# Side-chain swaps in an antibody Fv against a SnoaL-like protein

This site on a bacterial SnoaL-like domain-containing protein mixes hydrophobic side chains with arginines, lysines and acids. A binder has to cover the nonpolar surface while leaving the neighboring charges either paired or exposed to water.

Target sequence: MTDQTREPARAPEALAALFNRRANAGDVEGLVALYEPDAVLAAGRVVATGHAEIRTFYADLLARKSDFPAPETPPPLRNGALAMTFARLPNGAFSVEVAREQADGTWLWAIDQLKLAPPKS

Starting Fv: VH: QITLKESGPTLVKPTQTLTLTCTFSGFSVTNPFIAVSWIRQPPGKALEWLALINYKGKTENNPSLKSRLTVTKDTSKNQVVLTMTNMDPVDTATYYCARLTLTFIIDYWGQGTLVTVSS VL: DIQMTQSPSSLSTSVGDRVTITCRASQGIGDYLAWYQQKPGKAPKLLIYEGNELLSGVASRFSGSGSGTDFTFTISSLQPEDVATYFCQQYDEIPFTFGQGTKLEIK

A model of the two together, with the target as the first chain:
Amino acid sequence: MTDQTREPARAPEALAALFNRRANAGDVEGLVALYEPDAVLAAGRVVATGHAEIRTFYADLLARKSDFPAPETPPPLRNGALAMTFARLPNGAFSVEVAREQADGTWLWAIDQLKLAPPKS
Amino acid sequence: QITLKESGPTLVKPTQTLTLTCTFSGFSVTNPFIAVSWIRQPPGKALEWLALINYKGKTENNPSLKSRLTVTKDTSKNQVVLTMTNMDPVDTATYYCARLTLTFIIDYWGQGTLVTVSS
Amino acid sequence: DIQMTQSPSSLSTSVGDRVTITCRASQGIGDYLAWYQQKPGKAPKLLIYEGNELLSGVASRFSGSGSGTDFTFTISSLQPEDVATYFCQQYDEIPFTFGQGTKLEIK
């Protein structure tokens, strides 16, 4: 499902760039729109399921942080209508996502493991 | 604009039950992952976390205070209520209510209310 | 319960000086650590969360570092308005616990 007022992701690799622009613009609804309605987002101890919980997560994050550095985005691993996408930040944090092609040919995240830090031990 | 404010008695006698109300605005305690917490600070001493109640109504109490604490909420009034039984002079402190984020960061505090426990 | 030990308990220094405060947890808490500023008669104010994340709107002279058990809070150039008590808090596990605080004064 695409938001008619926002640029959709037309390939899985477009999602990270859209995320970065919308995060820096403070656009919570634009961030939520990158996810399937029933998507799962994990960030540390938090698991947000569905748009309502994902909205709360990003509203909280954007209230506390206003500068989101551009990530390094290795090429996605694509298998048909599914792709695994990646983003790596300069501080070593990274995310791994599963993106899915929608009926209209646009791409949304179905699963997002946000902000994986390197193991500490 | 997120605000929290504590209200209730400022003087309590030993053995009495303290009831404090936190009235807040700018958010609802039914928003996903939101919690309201009670914290106290005895004069000149470290802060002590007391309890929380989350958006689903689940509560967590500091084990050191065991069953002395009850936290309830009234979502229609944007209020959270702390009840603390069997007050003692050592419980004299400034009591704060505060908002916890989904990651348990305390991002907004009330102004605090001093409660003195003495005969 | 996780005990939080701060050092020093008080500090007196000059405007423009670098201030360093340390906080040690009695067990590993990952990066689940926050730093607060509290002025007399006021509620605490959150400055830093996750050990090193500066809250939006907080001055850039404040910073934090560390993970696990050892954490450091720094004011790069002390300003008159920074006179306050500073304390750390772990939020890794219940009960959440606080350091005893560091009272910061200007000579």
């Amino acid at each position: 499902m695409t938001d008619q007022t926002r640029e959709p992701a037309r390939a899985p690799e477009a999602l990270a760039a859209l995320f970065n622009r919308r995060a820096n613009a403070g656009d919570v609804e634009g961030l939520v729109a990158l996810y399937e309605p029933d998507a799962v987002l994990a960030a540390g101890r938090v698991v947000a399921t569905g748009h309502a919980e994902i909205r709360t997560f990003y509203a909280d994050l954007l209230a506390r942080k206003s500068d989101f550095p551009a990530p390094e985005t290795p090429p996605p691993l694509r298998n048909g209508a599914l792709a695994m996408t990646f983003a790596r930040l300069p501080n070593g944090a990274f995310s791994v996502e599963v993106a899915r092609e929608q009926a209209d040919g646009t791409w949304l995240w179905a699963i997002d493991q946000l902000k994986l830090a390197p193991p500490k031990s | 604009q997120i605000t929290l404010k504590e209200s209730g008695p400022t003087l309590v006698k030993p053995t009495q039950t303290l009831t404090l109300t936190c009235t807040f605005s700018g958010f609802s305690v039914t928003n996903p992952f939101i919690a309201v917490s009670w914290i106290r600070q005895p004069p000149g001493k470290a802060l002590e976390w007391l309890a929380l109640i989350n958006y689903k109504g689940k509560t967590e109490n500091n084990p050191s205070l065991k069953s002395r604490l009850t936290v309830t909420k009234d979502t229609s009034k944007n209020q959270v209520v702390l009840t603390m039984t069997n007050m003692d002079p050592v419980d004299t402190a400034t009591y704060y209510c505060a908002r916890l984020t989904l990651t348990f960061i305390i991002d907004y505090w009330g102004q605090g209310t001093l409660v003195t426990v003495s005969s | 319960d996780i005990q939080m030990t701060q050092s020093p308990s008080s500090l007196s220094t000059s405007v423009g000086d670098r201030v360093t405060i340390t906080c040690r947890a009695s067990q590993g808490i990952g990066d689940y650590l926050a730093w607060y500023q509290q002025k007399p008669g006021k509620a605490p104010k959150l400055l830093i969360y996750e050990g090193n994340e500066l809250l939006s709107g907080v001055a850039s002279r404040f910073s934090g570092s560390g993970s696990g058990t050892d954490f450091t809070f720094t004011i790069s150039s002390l300003q008159p308005e920074d006179v306050a008590t500073y304390f750390c808090q772990q939020y890794d596990e219940i009960p959440f616990t606080f350091g005893q605080g560091t009272k910061l004064e200007i000579k």

None of these binders has been made or assayed, so all structures and binding effects are predictions. Numbering is sequential along each chain. Binder residues carry VH or VL, and unprefixed residues are the target's. Each step starts from, and is compared with, the best design so far.

## Step 1: VL L54W

VL L54W is a predicted loss. The CDR-L2 leucine only grazes R64, yet with tryptophan the Fv cannot be placed reliably. So faint a contact does not explain the result.

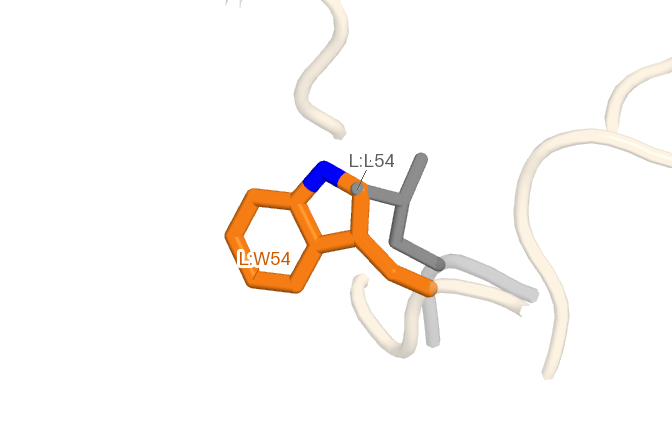
VL L54W, with the old side chain gray and the new one orange; target residues, blue in other close-ups, are too distant to appear. Only one of the repeated predictions is pictured each time, with dashes for its possible hydrogen bonds; the text goes by what most predictions agree on, which may be fewer bonds.

## Step 2: VL Y32V

VL Y32V is expected to hurt. The CDR-L1 tyrosine rests against R45, whereas the valine variant has no dependable binding geometry. Valine may be too short to replace the ring.

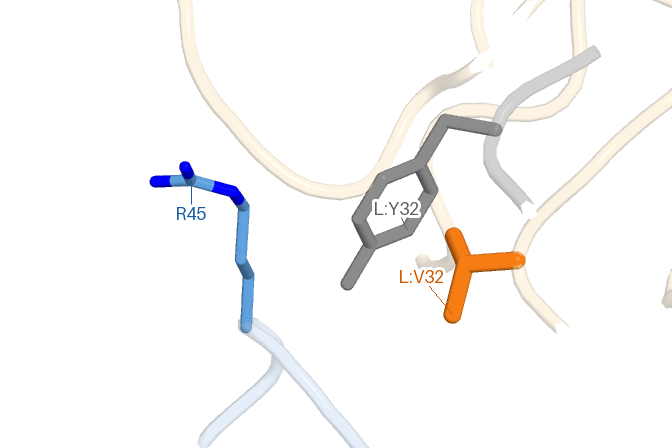
VL Y32V beside target R45.

## Step 3: VH L102R and VL E53W/Y91E

VH L102R with VL E53W/Y91E scores below the starting design. Originally, VH L102 lies against V46, F57 and D60, VL E53 brushes K65 and K115, and the VL Y91 backbone hydrogen-bonds to R45. The new complex is too uncertain to interpret, and no single swap can be blamed.

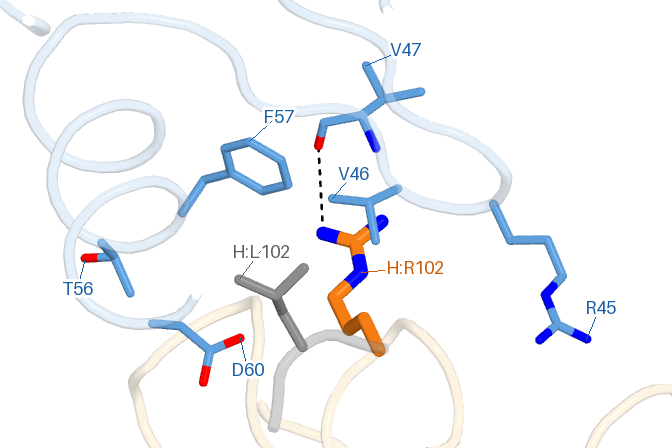
VH L102R near target V46, F57 and D60.

## Step 4: VH T103D

VH T103D brings a large predicted gain and is carried forward. The CDR-H3 threonine offers R45 only a backbone hydrogen bond. Aspartate keeps it, adds a salt bridge to R45 and fits against R45 and V46, while VH T101 gains a hydrogen bond to D60. Pairing a compact carboxylate with the arginine probably drives the gain.

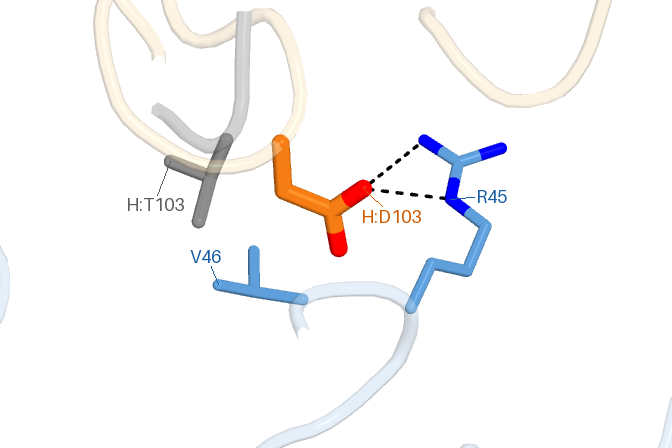
VH T103D with target R45 and V46.

## Step 5: VH T101V

VH T101V scores level with the best design so far and is not adopted here. Valine still touches D60 but lacks the hydroxyl to bond with it, and VH D103 gains a hydrogen bond to the R45 backbone. The lost bond may be worth little, or the changes may cancel.

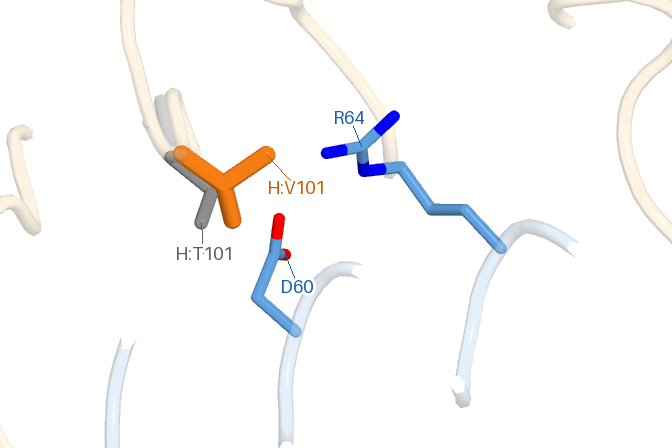
VH T101V near target D60 and R64.

## Step 6: VH D103W

With VH D103W, the Fv is expected to be a much weaker binder. Tryptophan covers A43, V46 and F57 but gives up the salt bridge and hydrogen bond to R45, and VH T101 leaves D60. Extra nonpolar contact apparently cannot replace the charge pair.

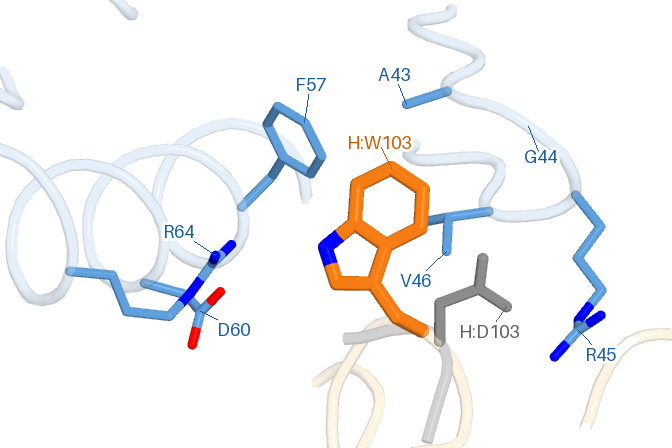
VH D103W among target A43, R45, V46 and F57.

## Step 7: VH T101V/L102S and VL L55Y

Together, VH T101V/L102S and VL L55Y are expected to help, and all are kept. The valine only skims D60 and R64. The serine trades leucine's contacts with V46, F57 and D60 for a hydrogen bond to R64, and the tyrosine leans on R64 as its predecessor does.

Nearby, VH I105 meets R64, VL Y49 loses its hydrogen bond to that arginine, and VH D107 no longer sits near the like charge of D60. A better fit around R64 and less repulsion could explain the gain, but the credit belongs to the set.

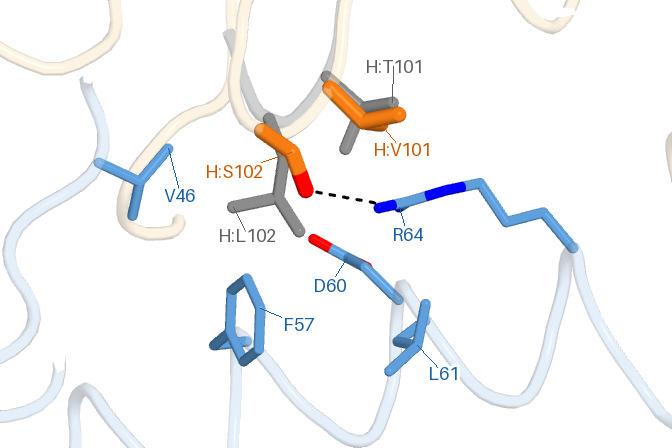
VH T101V/L102S with target V46, F57, D60 and R64.

## Step 8: VL Y32K

VL Y32K produces a large predicted loss. Tyrosine here contacts R45 and A117, while lysine finds no lasting partner. VH D103 also loses its packing against R45, as does VH I105 against R64. Removing the ring probably costs, and a positive charge near R45 may add to the penalty.

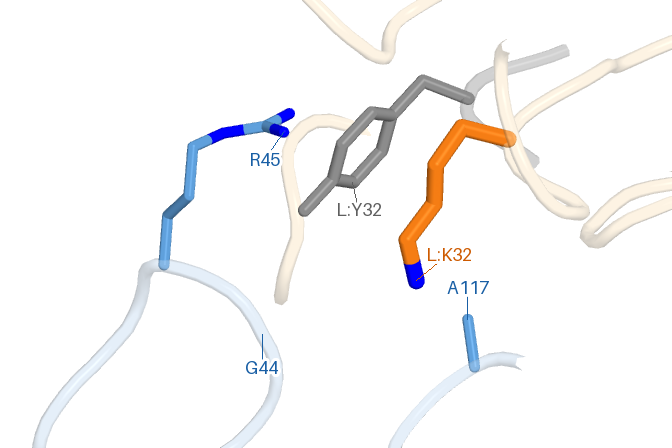
VL Y32K beside target G44, R45 and A117.

## Step 9: VL D92Y

VL D92Y scores above the best design so far and is retained. In CDR-L3, the backbone hydrogen bond to R45 persists, while aspartate's salt bridge with K120 gives way to tyrosine lying against P118 and P119. Proline rings suit an aromatic partner, which may outweigh losing both that bridge and the one from VL E50 to K115.

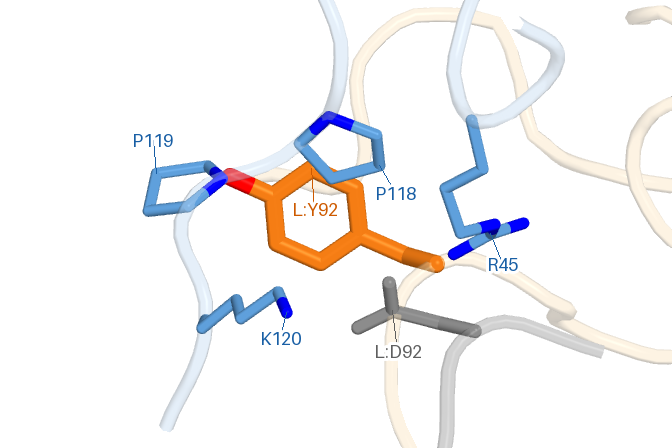
VL D92Y with target R45, P118, P119 and K120.

## Step 10: VH S102W and VL D31N/Y32D

VH S102W plus VL D31N/Y32D is expected to hurt badly. Tryptophan presses on V46, F57, L61 and R64, where serine by now makes only glancing contact. The K115 salt bridge passes from VL D31 to VL D32, and the tyrosine's packing against K115 and P118 disappears. VH D103 also loses its bond to the R45 backbone. Crowding or the missing ring could be responsible.

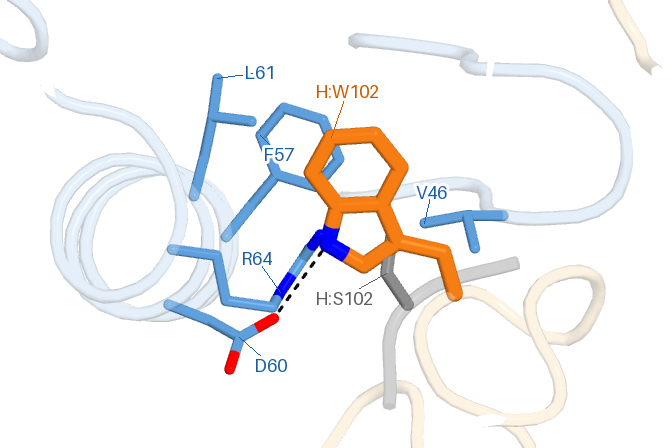
VH S102W among target V46, F57, L61 and R64.

## Step 11: VH P32L/I105W and VL Y92N

A large predicted loss follows VH P32L/I105W with VL Y92N. Leucine adds E53 to proline's contact with T56, and tryptophan stays against R64. Asparagine preserves the backbone bond to R45 but leaves P118 and P119. Uncovering these prolines is a plausible cost, though the VH swaps may contribute.

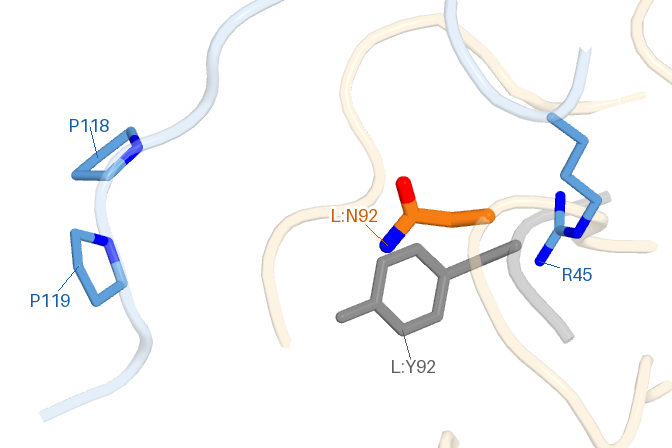
VL Y92N near target R45, P118 and P119.

## Step 12: VH D103L

VH D103L scores far below the best design so far. Aspartate touches G44 and engages both the backbone and the charge of R45; with leucine, no convincing complex emerges. The two side chains are similar in size, which points to the carboxylate as the important feature.

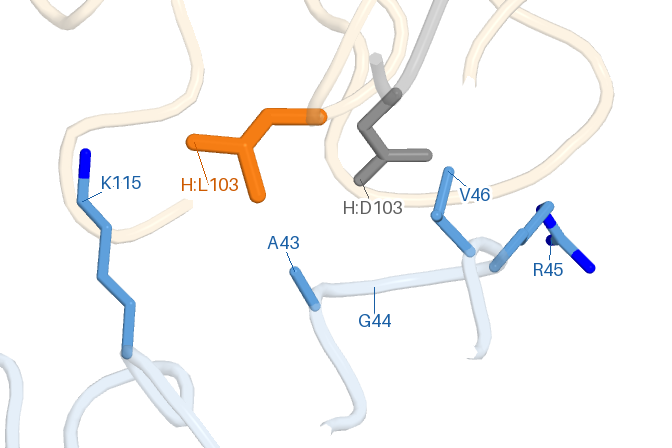
VH D103L near target G44, R45 and V46.

## Step 13: VL D31N/S56N/Y92H

The VL D31N/S56N/Y92H variant is expected to be a weaker binder. VL N56 keeps serine's hold on R64 and adds hydrogen bonds to S66 and the A63 backbone. However, VL N31 forfeits the K115 salt bridge, and VL H92 lacks tyrosine's contact with P118 and P119. The new bonds seem insufficient compensation.

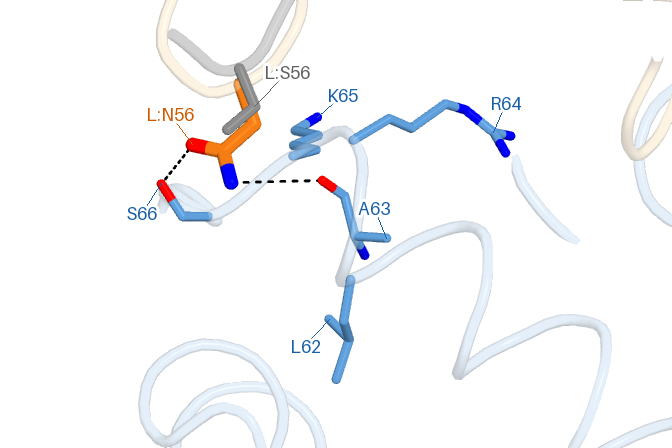
VL S56N with target A63, R64 and S66.

## Step 14: VH F33M

VH F33M is a large predicted loss. The CDR-H1 phenylalanine spans V46, V47 and A48 on a strand and E53, T56 and F57 on a helix. Methionine reaches only V46, T56 and F57, and VH P32 slips off T56. A flexible chain probably covers this patch less well than a broad ring.

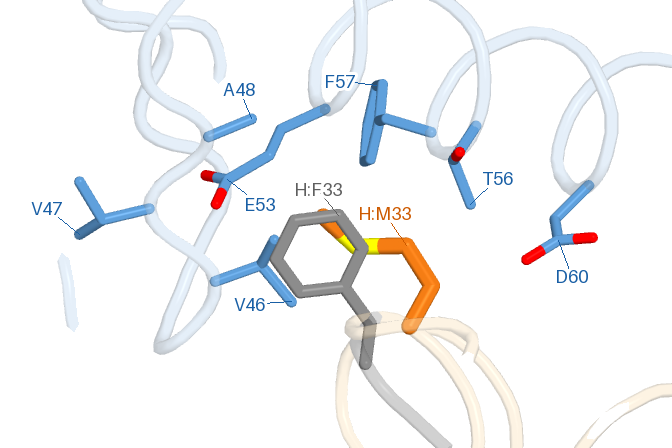
VH F33M facing target V46, V47, A48, E53, T56 and F57.

## Step 15: VH D103Q and VL S56D/Y92D

Combining VH D103Q with VL S56D/Y92D is expected to hurt greatly. The replaced residues provide the R45 salt bridge, contact with R64 and cover for P118 and P119, respectively. The variant yields no trustworthy model. Losing the charge pair and the ring would fit earlier steps, but the effects cannot be separated.

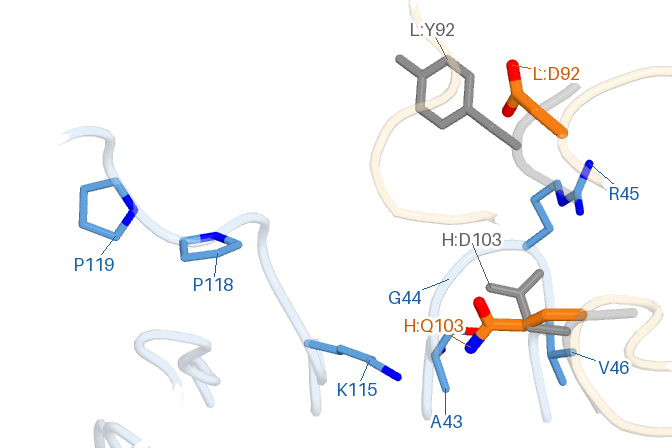
VH D103Q and VL Y92D near target R45, P118 and P119.

## The resulting Fv: VH T101V/L102S/T103D and VL L55Y/D92Y

The best design overall comes from step 9. It scores far above the start, and its interface is modelled with confidence.

Final Fv: VH: QITLKESGPTLVKPTQTLTLTCTFSGFSVTNPFIAVSWIRQPPGKALEWLALINYKGKTENNPSLKSRLTVTKDTSKNQVVLTMTNMDPVDTATYYCARLVSDFIIDYWGQGTLVTVSS VL: DIQMTQSPSSLSTSVGDRVTITCRASQGIGDYLAWYQQKPGKAPKLLIYEGNELYSGVASRFSGSGSGTDFTFTISSLQPEDVATYFCQQYYEIPFTFGQGTKLEIK

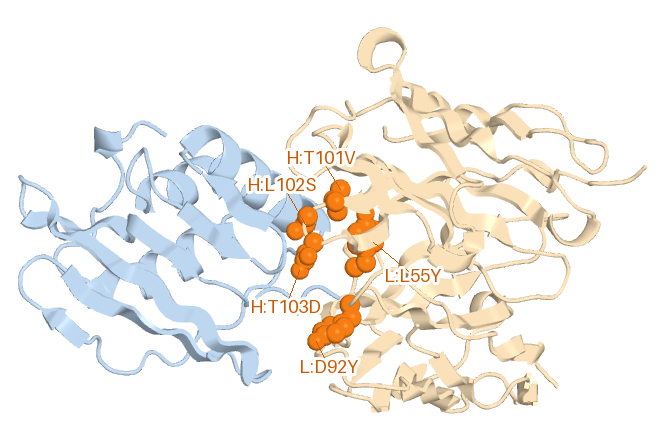
The final complex, with the target pale blue, the binder pale orange and side chains that differ from the start as orange spheres.

## What this target wants

The predictions favor aspartate at VH 103 to pair with R45, alongside backbone hydrogen bonds from VL 91 and VL 92. They favor aromatic rings at VH 33 across the strand and helix, at VL 32 against K115 and P118, and at VL 92 over P118 and P119. In the preferred model, VH I105 and VL Y49, Y55 and S56 surround R64, while the acids VL D31 and VL E53 meet K115 and K65, respectively.

The predictions argue against an uncharged residue at VH 103, giving up those rings, or tryptophan at VL 54. Large residues at VH 102 also look unfavorable, though that evidence comes only from combined swaps.